# Substitutions in a minibinder against a Hypocreales PPPDE domain

A glutamate on a loop stands out in this largely helical site on a PPPDE domain-containing protein from Hypocreales. The binder set against it is a 69-residue minibinder.

Target sequence: MPGETKYKIYVAVHKGDPVDFSKFRHTGLWCVPEDGSSHYYFHVKGLTGAFAFERRKNFDPTTSRTFAKKVRVGKTRHPLTSSELSRQMESVDVLNYDAEFNCQQWVDFALRTLYHAGYLTGEQYDTGLNGMIDATMEAEDEMLA

Starting binder sequence: SREKAERAARQIEQMLEDFRELLRREGDPLAEIVERLPAPGAIEVMRDYYPRHNPFMLRQLQRAEEAAQ

Predicted starting complex, target first:
Amino acid sequence: MPGETKYKIYVAVHKGDPVDFSKFRHTGLWCVPEDGSSHYYFHVKGLTGAFAFERRKNFDPTTSRTFAKKVRVGKTRHPLTSSELSRQMESVDVLNYDAEFNCQQWVDFALRTLYHAGYLTGEQYDTGLNGMIDATMEAEDEMLA
Amino acid sequence: SREKAERAARQIEQMLEDFRELLRREGDPLAEIVERLPAPGAIEVMRDYYPRHNPFMLRQLQRAEEAAQ
């Protein structure tokens, strides 16, 4: 169908931020279309209590100075438009009333949203979530060196 | 590897300290109990707490425990 494509879904994991004292690595969801059209990076940015959703068109997180690892989640089961993908990601709650909420939990919710919408399987969701968590533990904190 | 297990263990220690801070901030009656418990017992309280309150944190704990072995 016109304007529809399957997306390869990745979690981008970044190095620890010295200001946050690196108990949290920043993470975001990188969606790369099979048809070579625009790709998108979705995340929440900010600090506890003050996170804000952001969509970045044609931003490749692997080029960031803070990039640590890319975790493959999988390809969407069905094609969708970039508008529908953005709508799904914009619908994900940003829980600023919860002191434990952070960018990693936002990615969990985003993957869960795609799973519930039928774009990911439960196995893709579980594997992607576990991969993100494992990746955040595996690299040394840059600032502590 | 040994290095990976050591990082996972440090992650668990950080999670426990964050859990203690959460309980203190919320005024939860468990705060005094968890503060006095040695780490293994405090972790068990944390494991019982998160399924209802924050399943993502439980998943993080489980992955860290597996990696620390």

That glutamate is the target's E100, and the starting binder meets it with L22, Y50 and N54. Binder helix 4 lies along the target's Q104 to D108 and D126 to D134, while helix 1 reaches K23, M137 and E138.

All structures and outcomes here are computed, with a prediction rather than an experiment deciding each verdict. Every step makes substitutions in the binder and compares the variant with the reference, the best design up to that point.

## Step 1: Y50K and F56Y

Y50, in helix 3, hydrogen-bonds to and rests against the target's E100. F56, in helix 4, nestles among the target's Q104, Q105, D108, L129, M132 and I133. Predicted affinity after Y50K and F56Y stands far below that of the reference. The variant has no reliable modelled pose, and either substitution could be responsible.

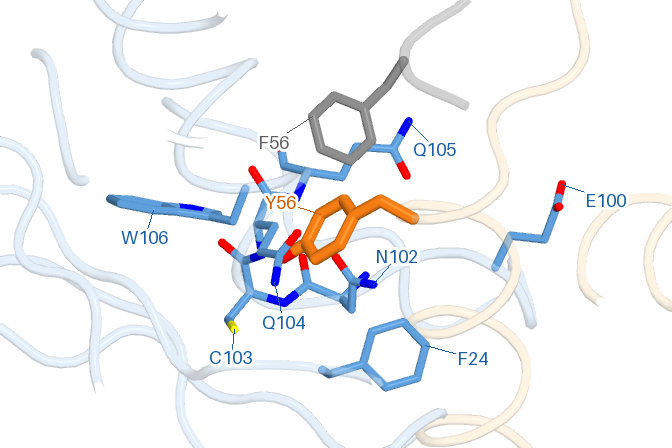
F56Y laid onto the reference pose near target E100, Q104 and Q105, with the old side chain gray, the new one orange and target residues blue. These views use one predicted model apiece and draw its polar contacts as dashes; the text follows the consensus of the predictions, so the two can differ.

## Step 2: F56N and A64R

Both sit in helix 4, where F56 occupies its pocket and A64 only grazes the target's M137. Of the two designs, the better predicted binder is the reference, by a wide margin. The variant cannot be placed with confidence. Asparagine probably leaves the pocket underfilled, although A64R may contribute.

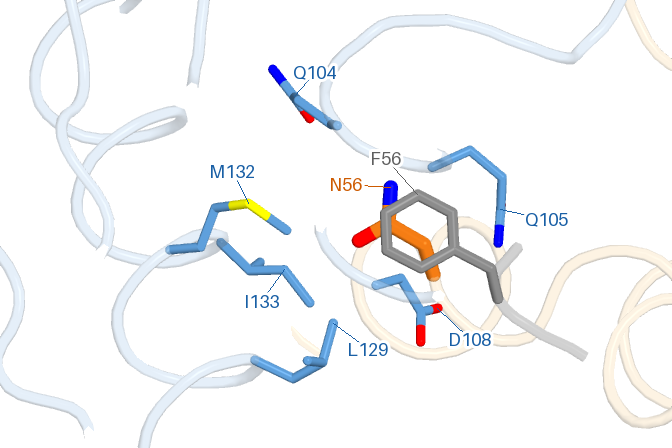
F56N amid target Q104, Q105, D108, L129, M132 and I133.

## Step 3: I43V and M57K

I43, in helix 3, has no persistent contact with the target, and M57, in helix 4, just brushes the target's E100. The pair's predicted effect is to strengthen binding, and this variant becomes the reference. V43 stays clear of the target, while K57 lies against E100. A positive side chain plausibly suits this acidic neighbor, but the substitutions are not tested separately. Binder N54 loses its hydrogen bond to E100, and K4 its packing against the target's E138.

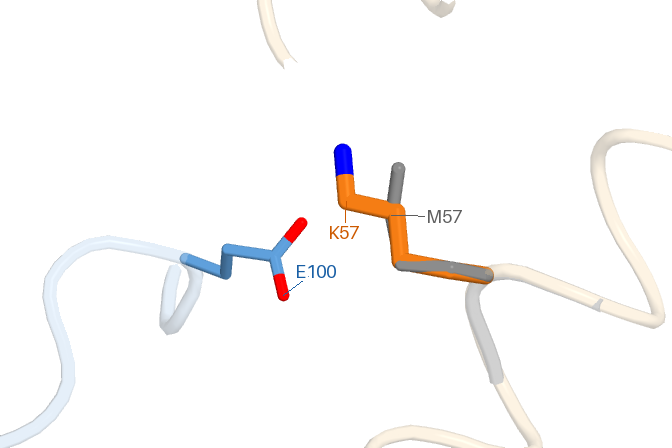
M57K beside target E100.

## Step 4: R10Q and F56Y

R10, in helix 1, skims the target's F21, and F56 sits in its pocket. With R10Q and F56Y on the binder, predicted binding is down against the reference. Q10 skims the target's E142 instead. Y56 keeps the pocket contacts and adds a hydrogen bond to Q104, while binder K4 loses a salt bridge to the target's E138. Burying a hydroxyl may cost more than the bond repays, though R10Q could also explain the decline.

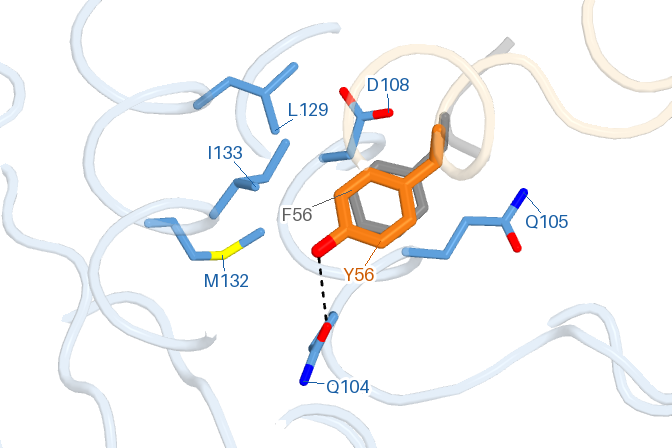
F56Y among target Q104, Q105, D108, L129, M132 and I133.

## Step 5: K57L and R59K

In helix 4, K57 lies against the target's E100, while R59 forms a salt bridge with D126, hydrogen-bonds to N130 and covers L129 and I133. Modelled affinity after K57L and R59K falls well below that of the reference. No dependable pose emerges. Leucine removes a charge near E100, and lysine lacks arginine's reach and broad hydrogen-bonding head, so either could matter.

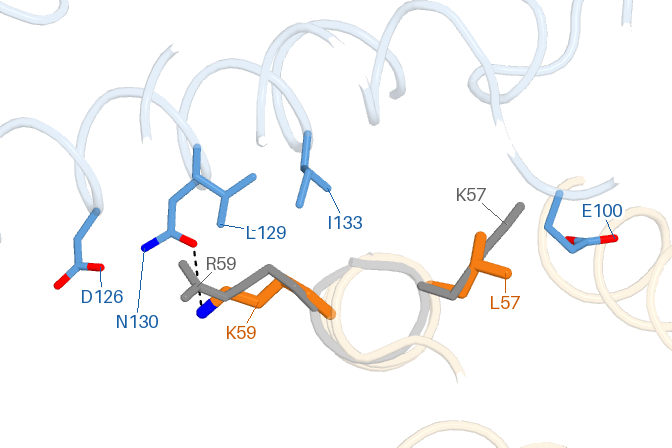
K57L and R59K with target E100, D126, L129, N130 and I133.

## Step 6: K57T

Here the lysine against the target's E100 is replaced alone. Between the reference and the K57T variant, the prediction strongly favors the reference. T57 makes no lasting target contact, and binder Y50 no longer rests on E100, although binder R25 gains a salt bridge to it. Threonine is probably too short to reach the glutamate, and its branched side chain is less suited to a helix.

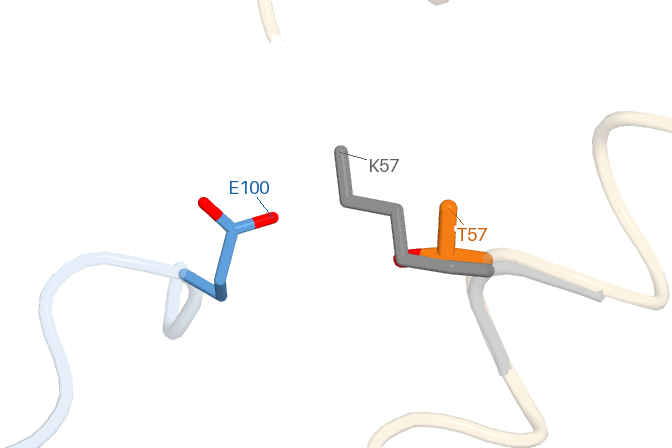
K57T near target E100.

## Step 7: R7N and F56W

R7, in helix 1, hydrogen-bonds to the target backbone at E138 and A139 and lies near the target's like-charged R25. F56 holds the pocket. What these substitutions do to predicted binding is weaken it sharply. N7 settles against the target's M143, as do binder E3 and R10. W56 touches the same residues as phenylalanine, but binder R59 leaves the target's I133. Crowding by the larger ring and loss of the backbone bonds are both plausible causes.

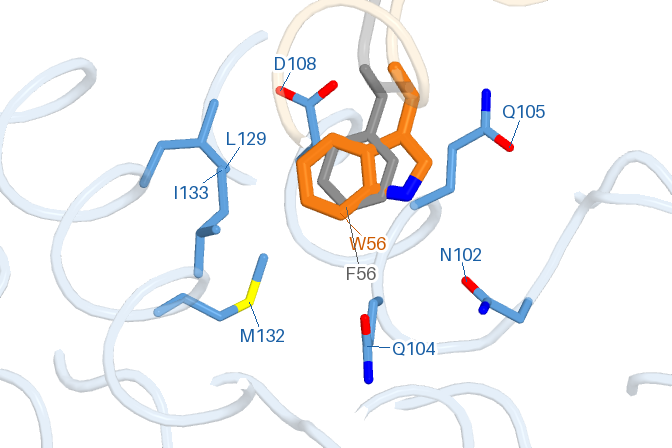
F56W surrounded by target Q104, Q105, D108, L129, M132 and I133.

## Step 8: Y50Q

Y50 offers the target's E100 both a hydroxyl and an aromatic surface. With Y50Q on the binder, computed binding drops steeply from the reference. The variant has no trustworthy pose. Glutamine can donate hydrogen bonds, so the tyrosine's reach and ring probably matter too, a reading that also fits Y50K in step 1.

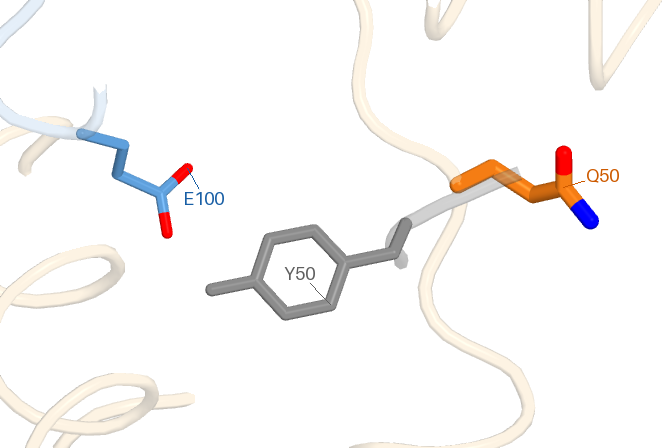
Y50Q laid onto the reference pose beside target E100.

## Step 9: K4N and R63L

K4, in helix 1, pairs with the target's E138. R63, in helix 4, pairs with D134 and lies across N130 and I133. Expected affinity after K4N and R63L stands far below that of the reference. The complex is not confidently modelled. Both substitutions remove a positive charge facing an acidic patch, and their shares of the loss cannot be separated.

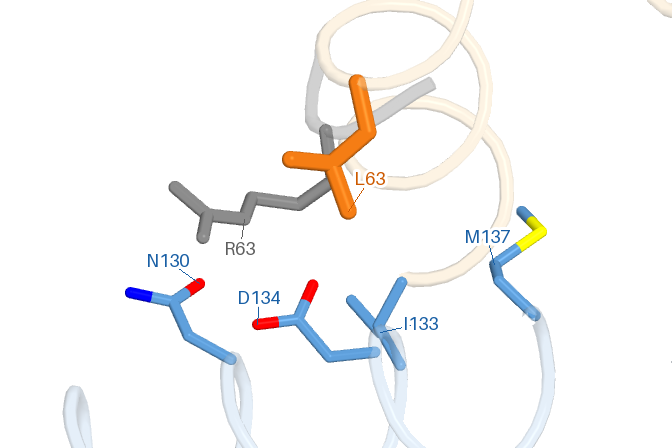
R63L facing target N130, I133, D134 and M137.

## Step 10: R59H

R59 spans the target's D126, L129, N130 and I133. Of the reference and the R59H variant, the better predicted binder is the reference. H59 retains the hydrogen bond to N130 and the contacts with L129 and I133, but the salt bridge to D126 disappears, as does that between binder K4 and target E138. Histidine, shorter and mostly neutral, seems to replace arginine's bulk but not its ion pair.

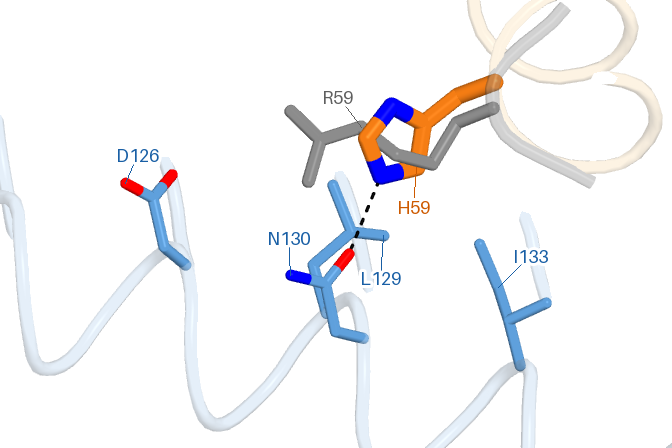
R59H with target D126, L129, N130 and I133.

## Step 11: N54L

N54, in the loop before helix 4, hydrogen-bonds to the target's Q105. The modelled effect of N54L is to weaken binding greatly. L54 presses against the target's E100, and binder Y50 loses its hold there. Binder R25 and K57 gain salt bridges to E100, while K4 loses its own to E138. Leucine cannot replace the bond to Q105 and appears to displace the tyrosine. Asparagine may also stabilize the start of the helix.

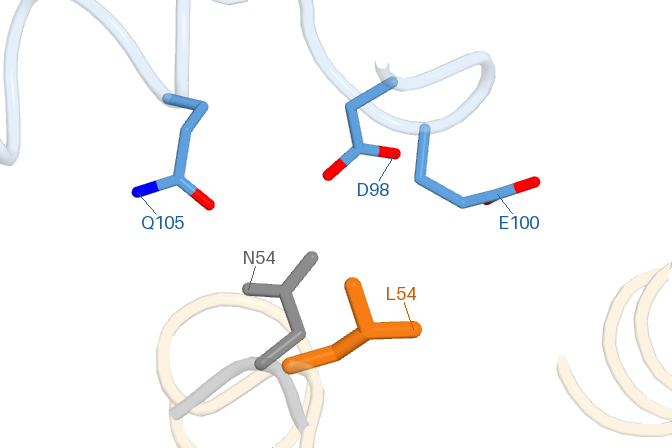
N54L near target D98, E100 and Q105.

## Step 12: D18Y and F56H

D18, in helix 1, has only slight contact with the target's K23 in the reference, whereas F56 is well embedded. With D18Y and F56H on the binder, predicted binding is far down. Y18 hydrogen-bonds to the target backbone at A99. H56 touches Q105 and hydrogen-bonds to D108 but abandons Q104, L129, M132 and I133. At the target's E100, binder N54 gains a hydrogen bond, Y50 loses one and K57 loses contact. The polar ring seems drawn away from the pocket's nonpolar wall, though D18Y may share the blame.

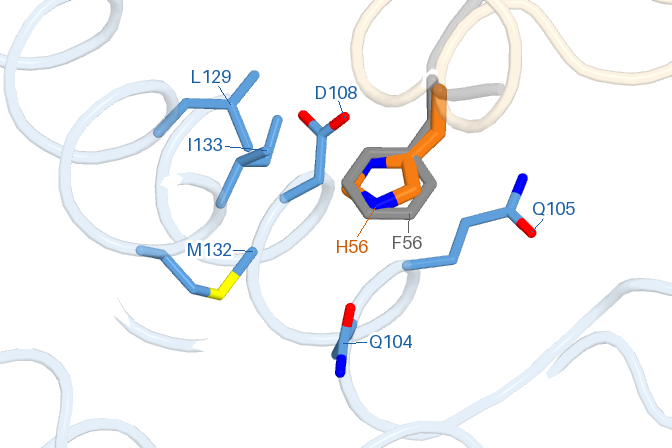
F56H among target Q104, Q105, D108, L129, M132 and I133.

## Step 13: F56L and A64G

These helix 4 substitutions shrink the pocket residue F56 and remove the methyl group with which A64 grazes the target's M137. Computed affinity afterward stands far below that of the reference. L56 misses the target's D108 and M132, while G64 still grazes M137. Binder Y50 lets go of E100, although Q11 gains hydrogen bonds to E142 and the M137 backbone. A looser fit and a helix destabilized by glycine may both contribute.

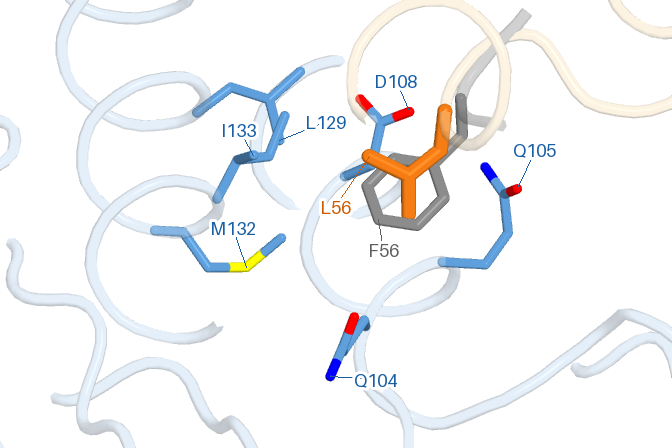
F56L with target Q104, Q105, D108, L129, M132 and I133.

## Step 14: R63N

R63 lies over the target's N130 and I133 and forms a salt bridge with D134. Between the reference and this variant, the reference is expected to bind better. N63 hydrogen-bonds to N130 and still touches I133 but gives up D134. Helix 1 trades the K4 salt bridge for new contacts with the target's E138, E142 and M143. The missing charge at position 63 is the likely cost, consistent with R63L in step 9.

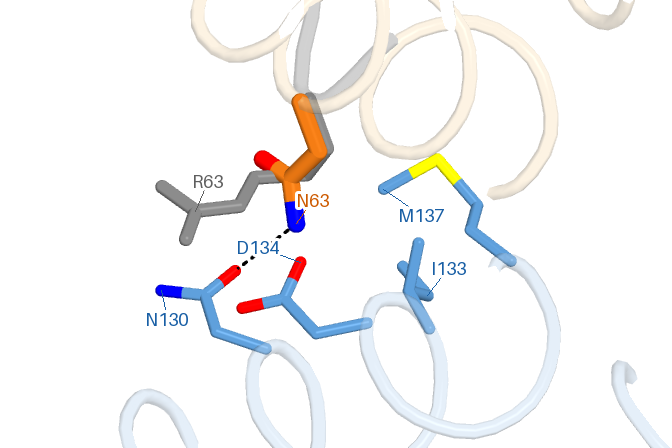
R63N beside target N130, I133, D134 and M137.

## Step 15: F56L

The phenylalanine in the pocket now becomes leucine with no accompanying change. What F56L does to predicted binding is weaken it. L56 keeps the target's Q104, Q105, L129 and I133 but again misses D108 and M132, and binder K57 comes away from E100. Nonpolar character evidently needs enough size to go with it. The larger loss in step 13 suggests that A64G adds a penalty there.

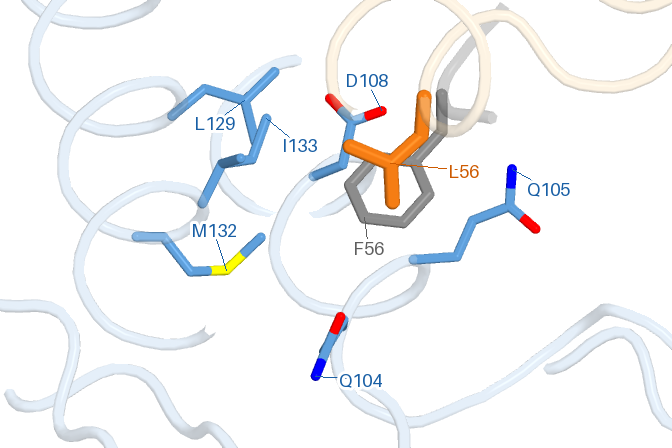
F56L amid target Q104, Q105, D108, L129, M132 and I133.

## Step 16: F56N

Asparagine alone replaces the ring lying between the target's Q104 to D108 and L129 to I133. With F56N on the binder, modelled binding is sharply down against the reference. As in step 2, no credible pose is found, so A64R is not needed for that result. A small polar amide probably cannot cover the pocket's nonpolar surface.

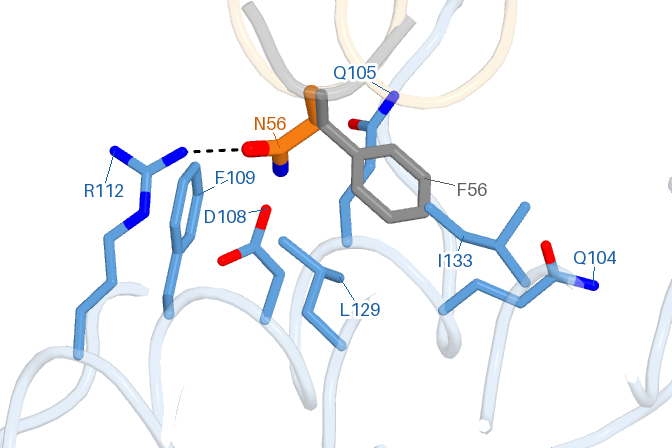
F56N near target Q104, Q105, D108, L129 and I133.

## Step 17: I33E

I33, in helix 2, makes no consistent contact with the target. Predicted affinity after I33E stands above that of the reference, and the substitution is carried forward. E33 does not engage the target either. Binder N54 regains its hydrogen bond to the target's E100, and K4 loses its salt bridge to E138. The contacts do not clearly explain the gain, which may arise indirectly through the binder's fold.

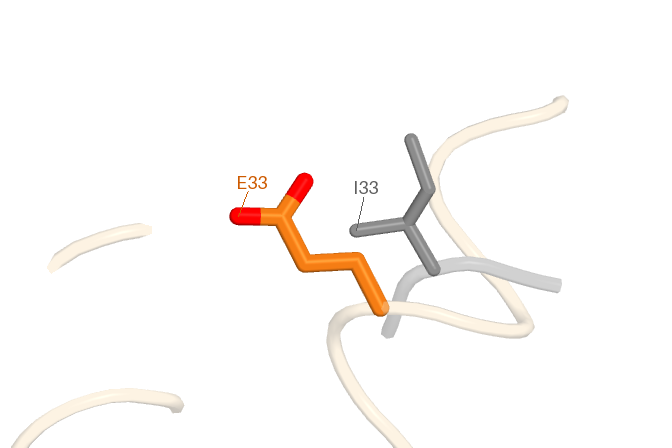
I33E, with no target residue close enough to be drawn.

## Step 18: F56W

Tryptophan replaces F56 in its pocket, this time with R7 intact. Of the new reference and the F56W variant, the reference is by far the better predicted binder. W56 touches all the same target residues, but binder Q60 loses its hydrogen bond to the target's Q104. As in step 7, a neighboring helix 4 contact gives way, suggesting that the indole is too bulky.

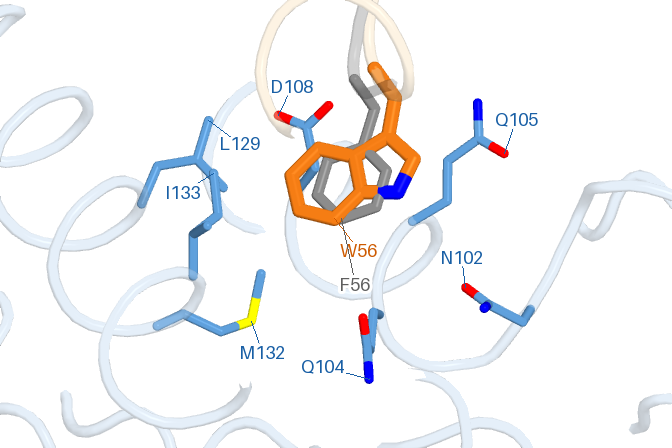
F56W among target Q104, Q105, D108, L129, M132 and I133.

## Step 19: Q11V

Q11, in helix 1, hydrogen-bonds to the target's S22 and leans on M137. The computed effect of Q11V is to strengthen binding, and it is retained. V11 gives up the hydrogen bond but rests on both M137 and E142, and binder R10 gains a hydrogen bond to the target backbone at A145. A compact nonpolar side chain probably suits the methionine and lets helix 1 settle against the target's C-terminal stretch.

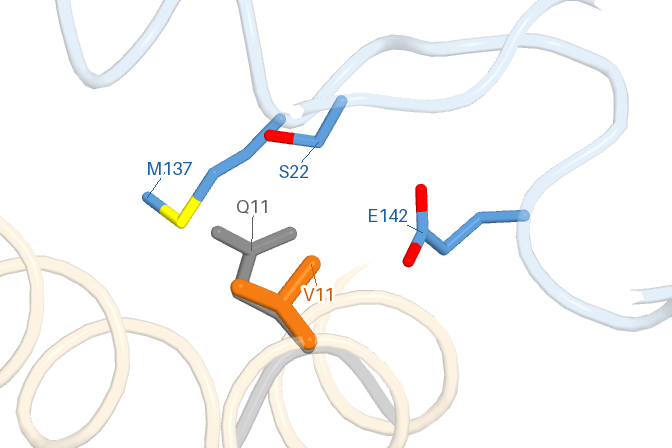
Q11V with target S22, M137 and E142.

## The resulting design

The best design carries Q11V, I33E, I43V and M57K. It has a confidently modelled interface and is predicted to bind far better than the starting design.

Final binder sequence: SREKAERAARVIEQMLEDFRELLRREGDPLAEEVERLPAPGAVEVMRDYYPRHNPFKLRQLQRAEEAAQ

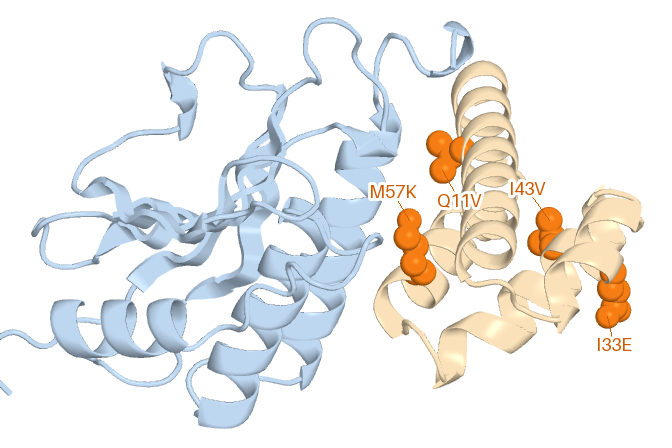
The final complex, with the target pale blue, the binder pale orange and side chains that differ from the start as orange spheres.

## What the target wants from a binder

The predictions favor phenylalanine at binder position 56, spanning the pocket from the target's Q104, Q105 and D108 to L129, M132 and I133. Leucine appears too small, tryptophan too large and asparagine too small and polar. Tyrosine and histidine, tried only alongside other substitutions, offer no sign of an advantage.

Around the target's E100 and Q105, they favor tyrosine at binder position 50, asparagine at 54 and lysine at 57. Along helix 4, they favor arginines at 59 and 63, long enough to cover the target's I133 while pairing with D126 and D134. In helix 1, they favor a small nonpolar residue at 11 against the target's M137. Glutamate at 33 is also preferred, although it lies outside the interface.

The changes to avoid, on these predictions, are resizing the ring at 56, shortening or neutralizing the basic residues at 57, 59 and 63, and disturbing the hydrogen bonds of Y50 and N54. New polar contacts elsewhere do not make up for such losses in the variants modelled here.